The target was a DUF4375 domain-containing protein from Pseudoalteromonas ulvae, possibly a single domain of the full protein.

Target sequence: MYNSSAPSWLYEGSADYLAYEALLSLQSIPQSHYDFFLSTQYEECESALKQKALNNVDNTEYFFAAYSCGRIIFHAMSYQFNENDQFDFWNKLVRSSPVSGYSIEEFKNLITTNSKTNKLYDDFKKVTTSEQYALGAFRMLVGSIDIISTKK

The binder, a 92-residue minibinder, started from this sequence: NPFPELIESPEEIERAIEKARRAAEELEGEDPDVRELARAFLEALERSRETGRFDLRDFVKVQLQRLMQERGLTAREAIEALRKVLDRAASQ

Here is the predicted structure of the unmutated complex.
Amino acid sequence: MYNSSAPSWLYEGSADYLAYEALLSLQSIPQSHYDFFLSTQYEECESALKQKALNNVDNTEYFFAAYSCGRIIFHAMSYQFNENDQFDFWNKLVRSSPVSGYSIEEFKNLITTNSKTNKLYDDFKKVTTSEQYALGAFRMLVGSIDIISTKK
Amino acid sequence: NPFPELIESPEEIERAIEKARRAAEELEGEDPDVRELARAFLEALERSRETGRFDLRDFVKVQLQRLMQERGLTAREAIEALRKVLDRAASQ
């Protein structure tokens, strides 16, 4: 069993995002399925962030946001970190972490090592910590990358 | 034809088990990660008899995490191991 010290949105969101990226790569799901999934996750995350910052959704009726927001945040960081290899961020996160799992600190450190992901860092912090600004920051984070236009 | 993402029929689960069993036999000569993954795939399908439902996403999620965290594979190496197993099973 994987034992992570990361918050639920980081652990659950990263695992689900990676699984979906793998299924797409394996051609087990079509691109249209993947695009619809991301769109749905974006809308679910938005609805929760109208009420709660991401670090405050656990043990509330908004717990679903741990999954939906986490998936979108990982998508954004992965593409910005290396738009030619969205697994690069993941590989480096896992490699820099102890065998027991990665932490929020490893995630933050990795974001700041790359000029493109670092530009998203302040918005990411607001999404996770700021009840007042979480939704707006999330929209800025997503707007700086075109998550929905992964169609090629 | 790729291996299906979701199987919800007991009859299809039994056919998938037979395909996975044959794939595991044919992959015995591969490196240990591929061999072990083929066995894990068969076991997951066998367990799905109880629920009548097999979800490939759940299997992939568990195995990617194991291969990357416990075996030190990159994501692409882990996906390639999965591809070998799933393609072999789909070809049965």
């Amino acid at each position: 069993m994987y034992n992570s010290s990361a918050p639920s949105w980081l652990y659950e969101g990263s695992a689900d995002y990676l699984a979906y990226e793998a299924l797409l790569s394996l051609q087990s799901i079509p691109q249209s399925h993947y695009d619809f999934f991301l769109s749905t996750q974006y809308e679910e995350c938005e609805s929760a962030l109208k009420q709660k910052a991401l670090n405050n959704v656990d043990n509330t009726e908004y717990f679903f946001a741990a999954y939906s927001c986490g998936r979108i945040i990982f998508h954004a960081m992965s593409y910005q970190f290396n738009e030619n290899d969205q697994f690069d961020f993941w590989n480096k996160l896992v490699r820099s972490s102890p065998v027991s799992g990665y932490s929020i600190e490893e995630f933050k450190n990795l974001i700041t090592t790359n000029s493109k992901t670092n530009k998203l860092y302040d918005d990411f912090k607001k999404v996770t910590t700021s009840e007042q600004y979480a939704l707006g920051a999330f929209r800025m984070l997503v707007g700086s990358i075109d998550i929905i236009s992964t169609k090629k | 034809n790729p291996f299906p993402e979701l199987i919800e029929s007991p009859e299809e689960i039994e056919r998938a088990i037979e395909k996975a069993r044959r794939a595991a036999e044919e992959l015995e000569g591969e490196d240990p990660d591929v061999r072990e993954l083929a066995r894990a795939f068969l076991e997951a399908l066998e367990r799905s008899r109880e629920t009548g439902r097999f979800d490939l996403r759940d299997f992939v999620k568990v195995q990617l995490q194991r291969l990357m965290q416990e075996r030190g594979l990159t994501a692409r190496e882990a996906i390639e191991a999965l591809r070998k197993v799933l393609d072999r099973a789909a070809s049965q």

The site was mostly helical. One target helix presented the acidic Glu12 and Asp16, followed by a largely nonpolar stretch from Leu18 to Leu26. Another supplied Phe87, Trp90, Asn91 and Val94, flanked by Asp85 and the loop from Pro98 to Tyr102. The binder met this surface mainly with helices 3 and 4. All structures and effects on binding described here were computed, and none was measured. Each step was compared with the reference, the best design up to that point.

In the first step, the model said that Lys61→Arg, in binder helix 3, left the interface intact. Lysine had formed a salt bridge with target Asp16 and packed against Ala15 and Ala19. Arginine kept the positive charge and also reached Glu12, but gave up Ala19. The trade was apparently even, and the reference stayed as it was.

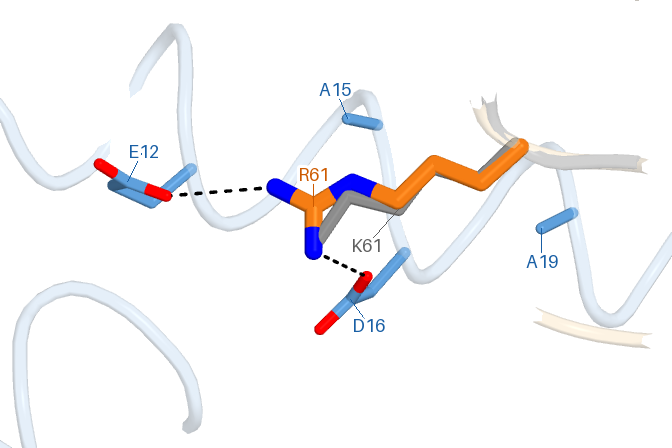
Lys61→Arg beside target Glu12, Ala15, Asp16 and Ala19, with the old side chain gray, the new one orange and target residues blue. Only one of the repeated predictions is pictured each time, with dashes for its possible hydrogen bonds; a bond that most other predictions lack is treated as absent in the text.

Once Met68→Ala was introduced in helix 3, the predicted interaction strengthened. Methionine had rested on target Val94, whereas alanine lay against Trp90. Elsewhere, binder Val60 met target Ala19, and binder Arg83 lost its hydrogen bond to the Ser25 backbone. The shorter side chain may have let the helix settle closer. This variant became the reference.

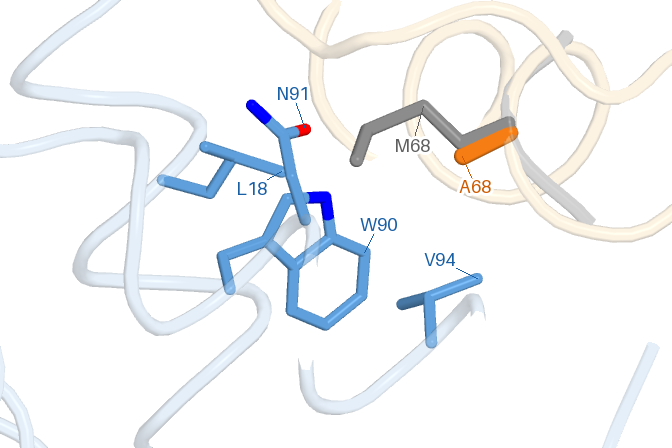
Met68→Ala with target Leu18, Trp90, Asn91 and Val94.

The Gln69→Arg variant, altered one position further along, was predicted to bind better. Glutamine had only grazed the target. Arginine hydrogen-bonded to the backbone of target Pro98, Val99 and Gly101 and packed against Tyr2, Gly101 and Tyr102, while binder Arg83 regained its bond to Ser25. Arginine's length and hydrogen-bond donors probably suited the loop's exposed carbonyls. The mutation was carried forward.

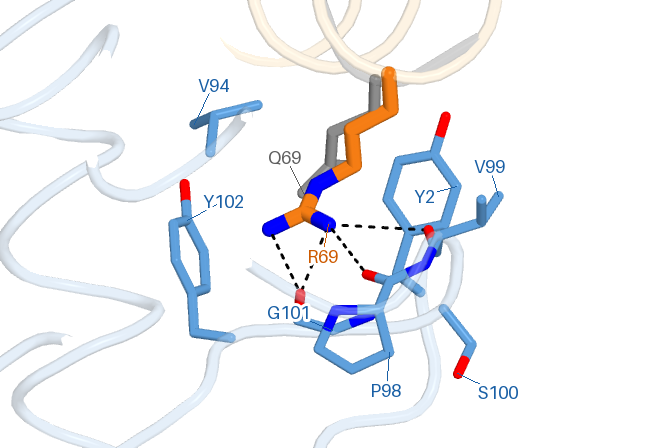
Gln69→Arg with target Tyr2, Val94 and the loop from Pro98 to Tyr102.

According to the model, Ile13→Val in binder helix 1 made little difference to the interface. Neither residue made lasting contact with the target. Binder Lys61 lost its salt bridge to Asp16, at no evident cost. The reference kept isoleucine.

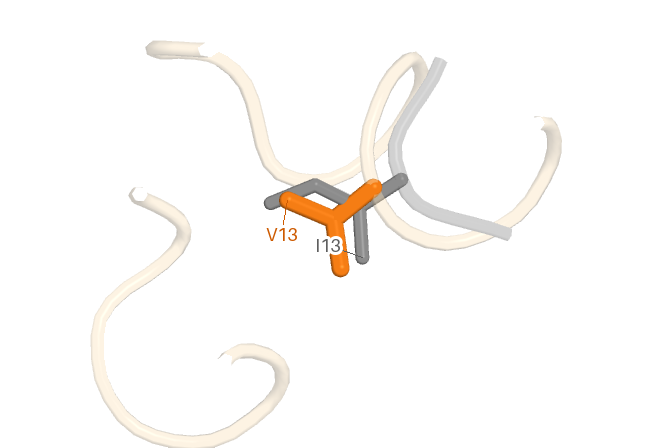
Ile13→Val, with no target residue near enough to be drawn.

With Lys61→Asp in place, the modelled interaction weakened. The salt bridge to target Asp16 and the packing on Ala19 disappeared, leaving Ala15, although binder Arg69 picked up Val94. Since arginine had been tolerated here, the likely problem was a negative charge facing an acidic patch. Lysine stayed.

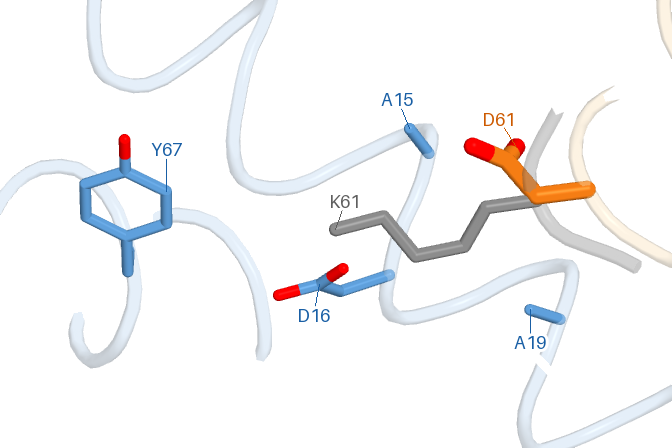
Lys61→Asp with target Ala15, Asp16, Ala19 and Tyr67.

The Leu56→Asp variant, in helix 3, was expected to bind worse. Both residues touched target Leu23, but a carboxylate is a poor partner for a nonpolar side chain. Binder Glu5 also lost Ile29 and Lys61 lost Ala19, suggesting a wider loosening. The mutation was dropped.

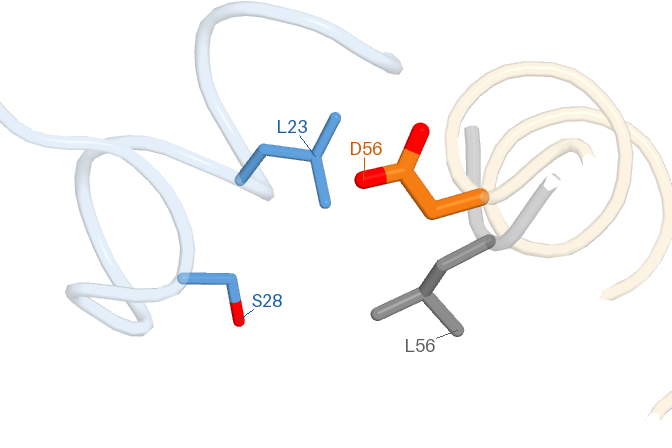
Leu56→Asp with target Leu23 and Ser28.

The model indicated that Leu86→Phe, in helix 4, weakened the interface. Leucine had just brushed target Leu26, and phenylalanine packed against it. Meanwhile, the hydrogen bond to target Tyr20 passed from binder Arg57 to Glu5. These contacts did not clearly explain the decline, and leucine was retained.

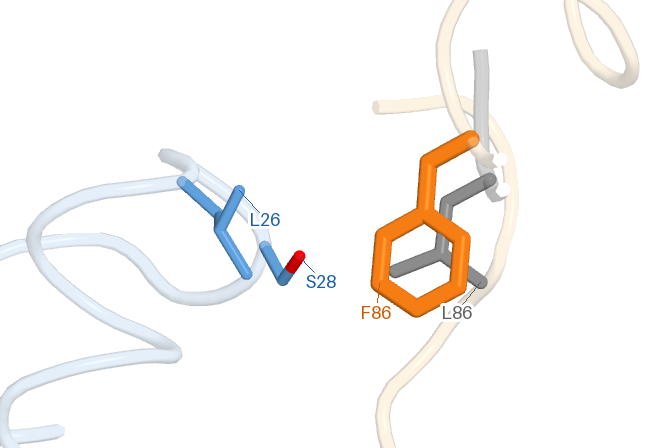
Leu86→Phe with target Leu26 and Ser28.

After Arg76→Thr was made in helix 4, the computed interaction grew weaker. Arginine had paired with target Asp85 and lain against Phe87. Threonine, short and uncharged, lost the salt bridge and scarcely reached the ring, which plausibly accounted for the result. Elsewhere, binder Arg69 gained Val94 and Lys61 lost Ala19. The reference was unchanged.

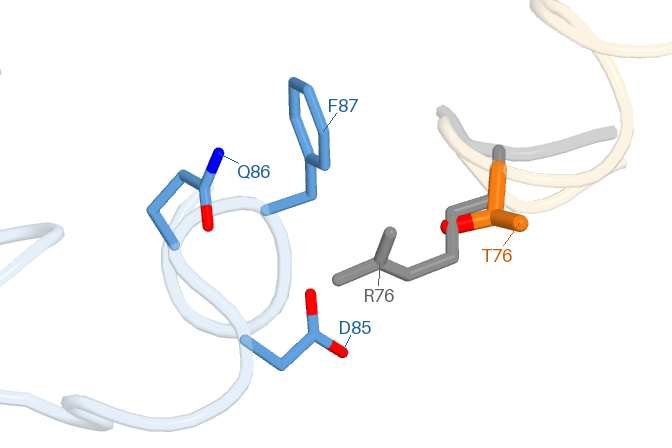
Arg76→Thr with target Asp85, Gln86 and Phe87.

The variant combining Arg57→Phe in helix 3 with Leu82→His in helix 4 was predicted to bind better. Arginine had hydrogen-bonded to target Tyr20 and packed against Tyr20 and Leu23. Phenylalanine gave up the bond but spread across Asp16, Ala19, Tyr20 and Leu23. Histidine rested on Leu26, as leucine had. The broader packing was a plausible cause, but the two mutations arrived together, so neither could be credited alone. Both entered the reference.

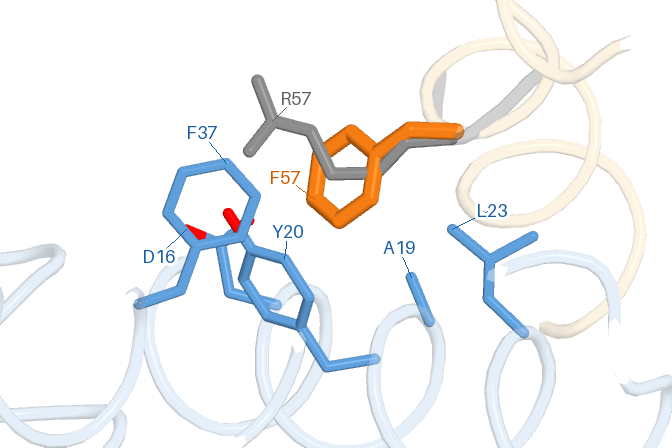
Arg57→Phe with target Asp16, Ala19, Tyr20, Leu23 and Phe37.

In the model, Lys61→Met together with Arg69→Ala, both in helix 3, weakened the interface. Methionine preserved the packing on target Ala15 and Ala19 but could not replace lysine's salt bridges, which by then involved Glu12 as well as Asp16. Alanine lost all of arginine's hold on the loop around Gly101. Either loss could have mattered, and neither mutation was kept.

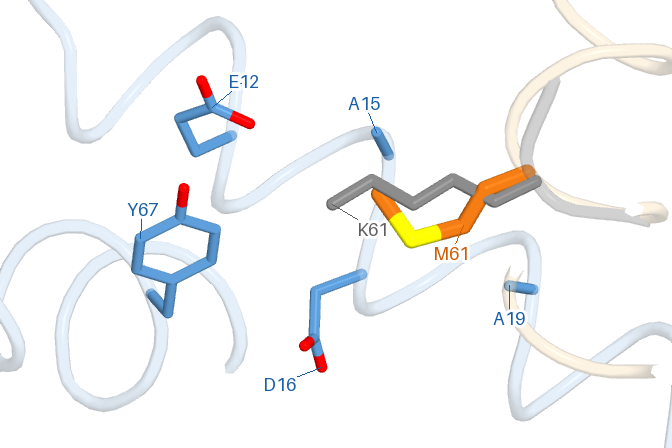
Lys61→Met with target Glu12, Ala15, Asp16, Ala19 and Tyr67.

Once Phe57→Leu was introduced, the predicted interaction persisted about as before. Leucine still covered target Ala19, Tyr20 and Leu23, though it missed Asp16, and binder Lys61 lost its salt bridge to Glu12. Nonpolar packing seemed sufficient here, with no need for an aromatic ring. The reference kept phenylalanine.

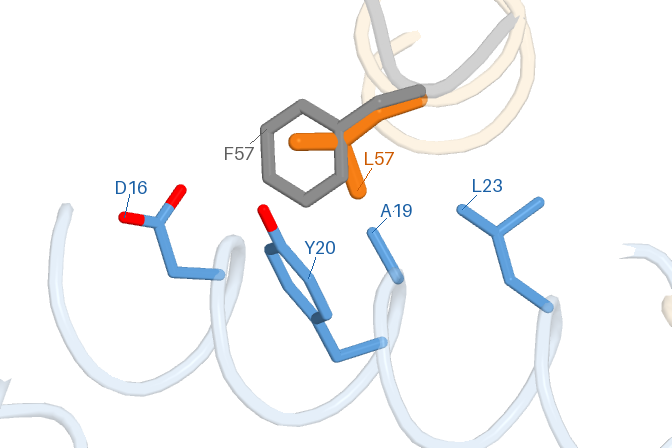
Phe57→Leu with target Asp16, Ala19, Tyr20 and Leu23.

The Leu86→Arg variant was predicted to bind worse. Where leucine had skimmed target Leu26 and Ser28, arginine packed against Leu26 and hydrogen-bonded to its backbone and to Ser28. As with phenylalanine, a larger residue added contacts yet fared worse, for reasons the contacts did not reveal. It was set aside.

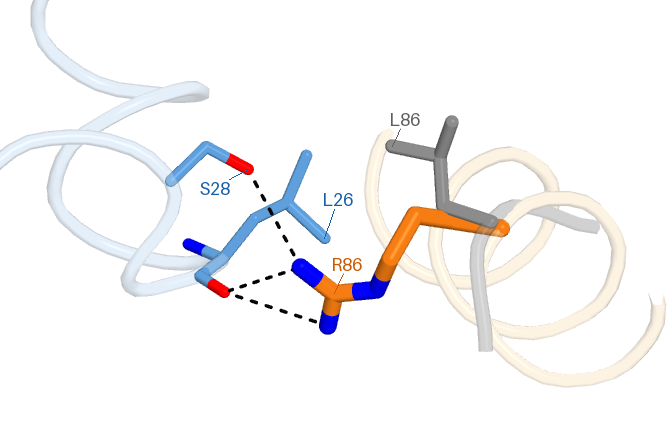
Leu86→Arg with target Leu26 and Ser28.

The model suggested that Glu5→Met, in a loop near the binder's N-terminus, left the interface about as strong. Glutamate had touched target Ile29, and methionine added Leu23 and Ser28. Extra packing from this loop apparently counted for little, and glutamate remained.

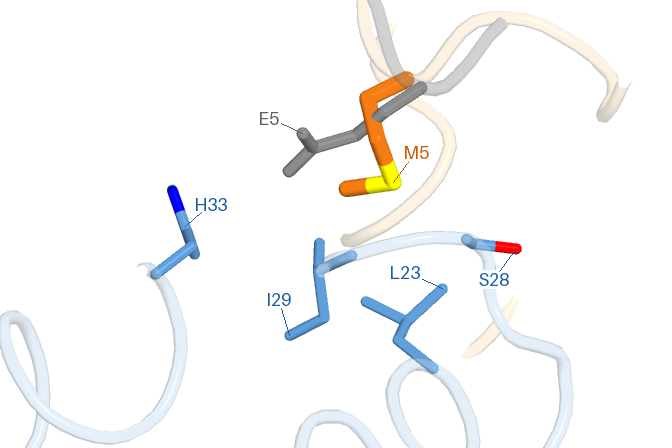
Glu5→Met with target Leu23, Ser28, Ile29 and His33.

When Ala75→Gly was introduced in helix 4, the modelled interaction weakened. The backbone hydrogen bond to target Asn91 survived, but the packing against Phe87 and Trp90 vanished with the methyl group. That group probably filled a small space beside the rings, and glycine also tends to destabilize helices. Alanine was kept.

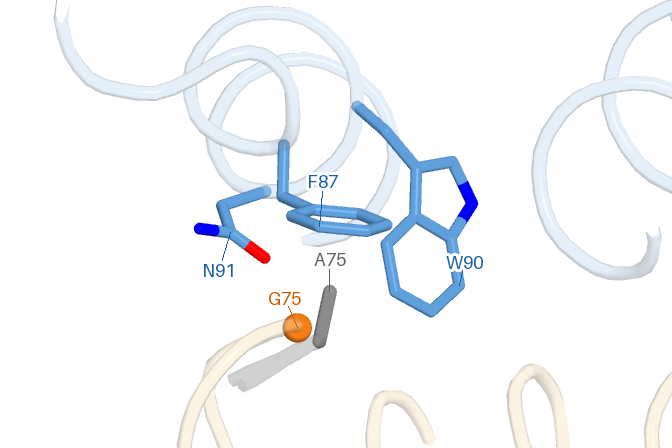
Ala75→Gly with target Phe87, Trp90 and Asn91.

The Leu86→Ile variant was expected to bind about as well as the reference. Isoleucine brushed target Leu26 and lost the faint contact with Ser28. Taken with phenylalanine and arginine, this suggested that the position suited a medium-sized aliphatic residue. The reference did not change.

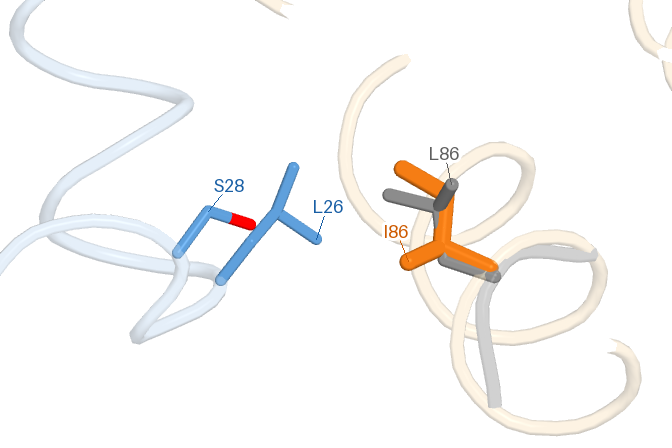
Leu86→Ile with target Leu26 and Ser28.

The model said that Val60→Gly, in helix 3, weakened the interface. Valine had lightly touched target Ala19, Ala22 and Leu23, whereas glycine made no lasting contact, and binder Lys61 lost its salt bridge to Glu12. Valine may have filled space or steadied the helix more than its light contacts implied, and it was retained.

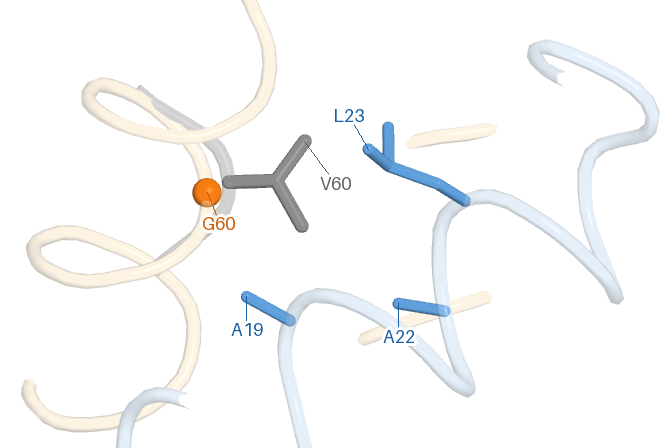
Val60→Gly with target Ala19, Ala22 and Leu23.

The best design overall carried Arg57→Phe, Met68→Ala, Gln69→Arg and Leu82→His. It was predicted to bind far better than the starting design, with a confidently modelled interface.

Final sequence: NPFPELIESPEEIERAIEKARRAAEELEGEDPDVRELARAFLEALERSRETGRFDLFDFVKVQLQRLARERGLTAREAIEAHRKVLDRAASQ

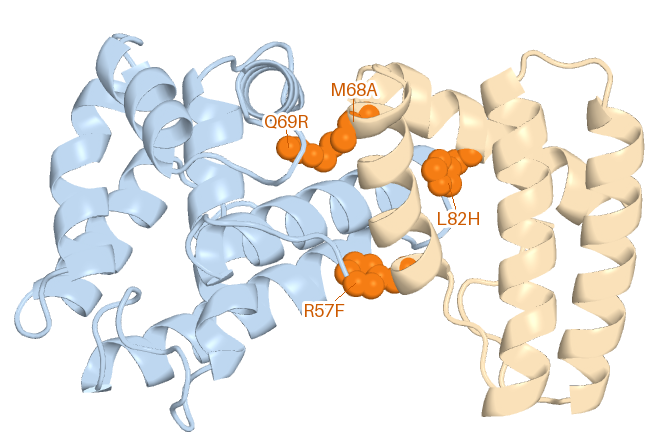
The final complex, with the target pale blue, the binder pale orange and side chains that differ from the start shown as orange spheres.

For this target, the predictions favored nonpolar side chains against the Ala19-to-Leu23 stretch: leucine at binder position 56, phenylalanine or leucine at 57, and valine at 60. Alanine suited 68 and 75, beside target Trp90. Around this core they favored long, positively charged residues: lysine or arginine at 61 facing Glu12 and Asp16, arginine at 69 for the loop backbone, and arginine at 76 for Asp85 and Phe87. Binder Leu64, Gln65, Ile79 and Arg83 also contributed contacts but were never varied, and His82 was never tested alone. The predictions disfavored aspartate at 56 or 61, glycine at 60 or 75, threonine at 76, and residues as large as phenylalanine or arginine at 86, even when these added contacts.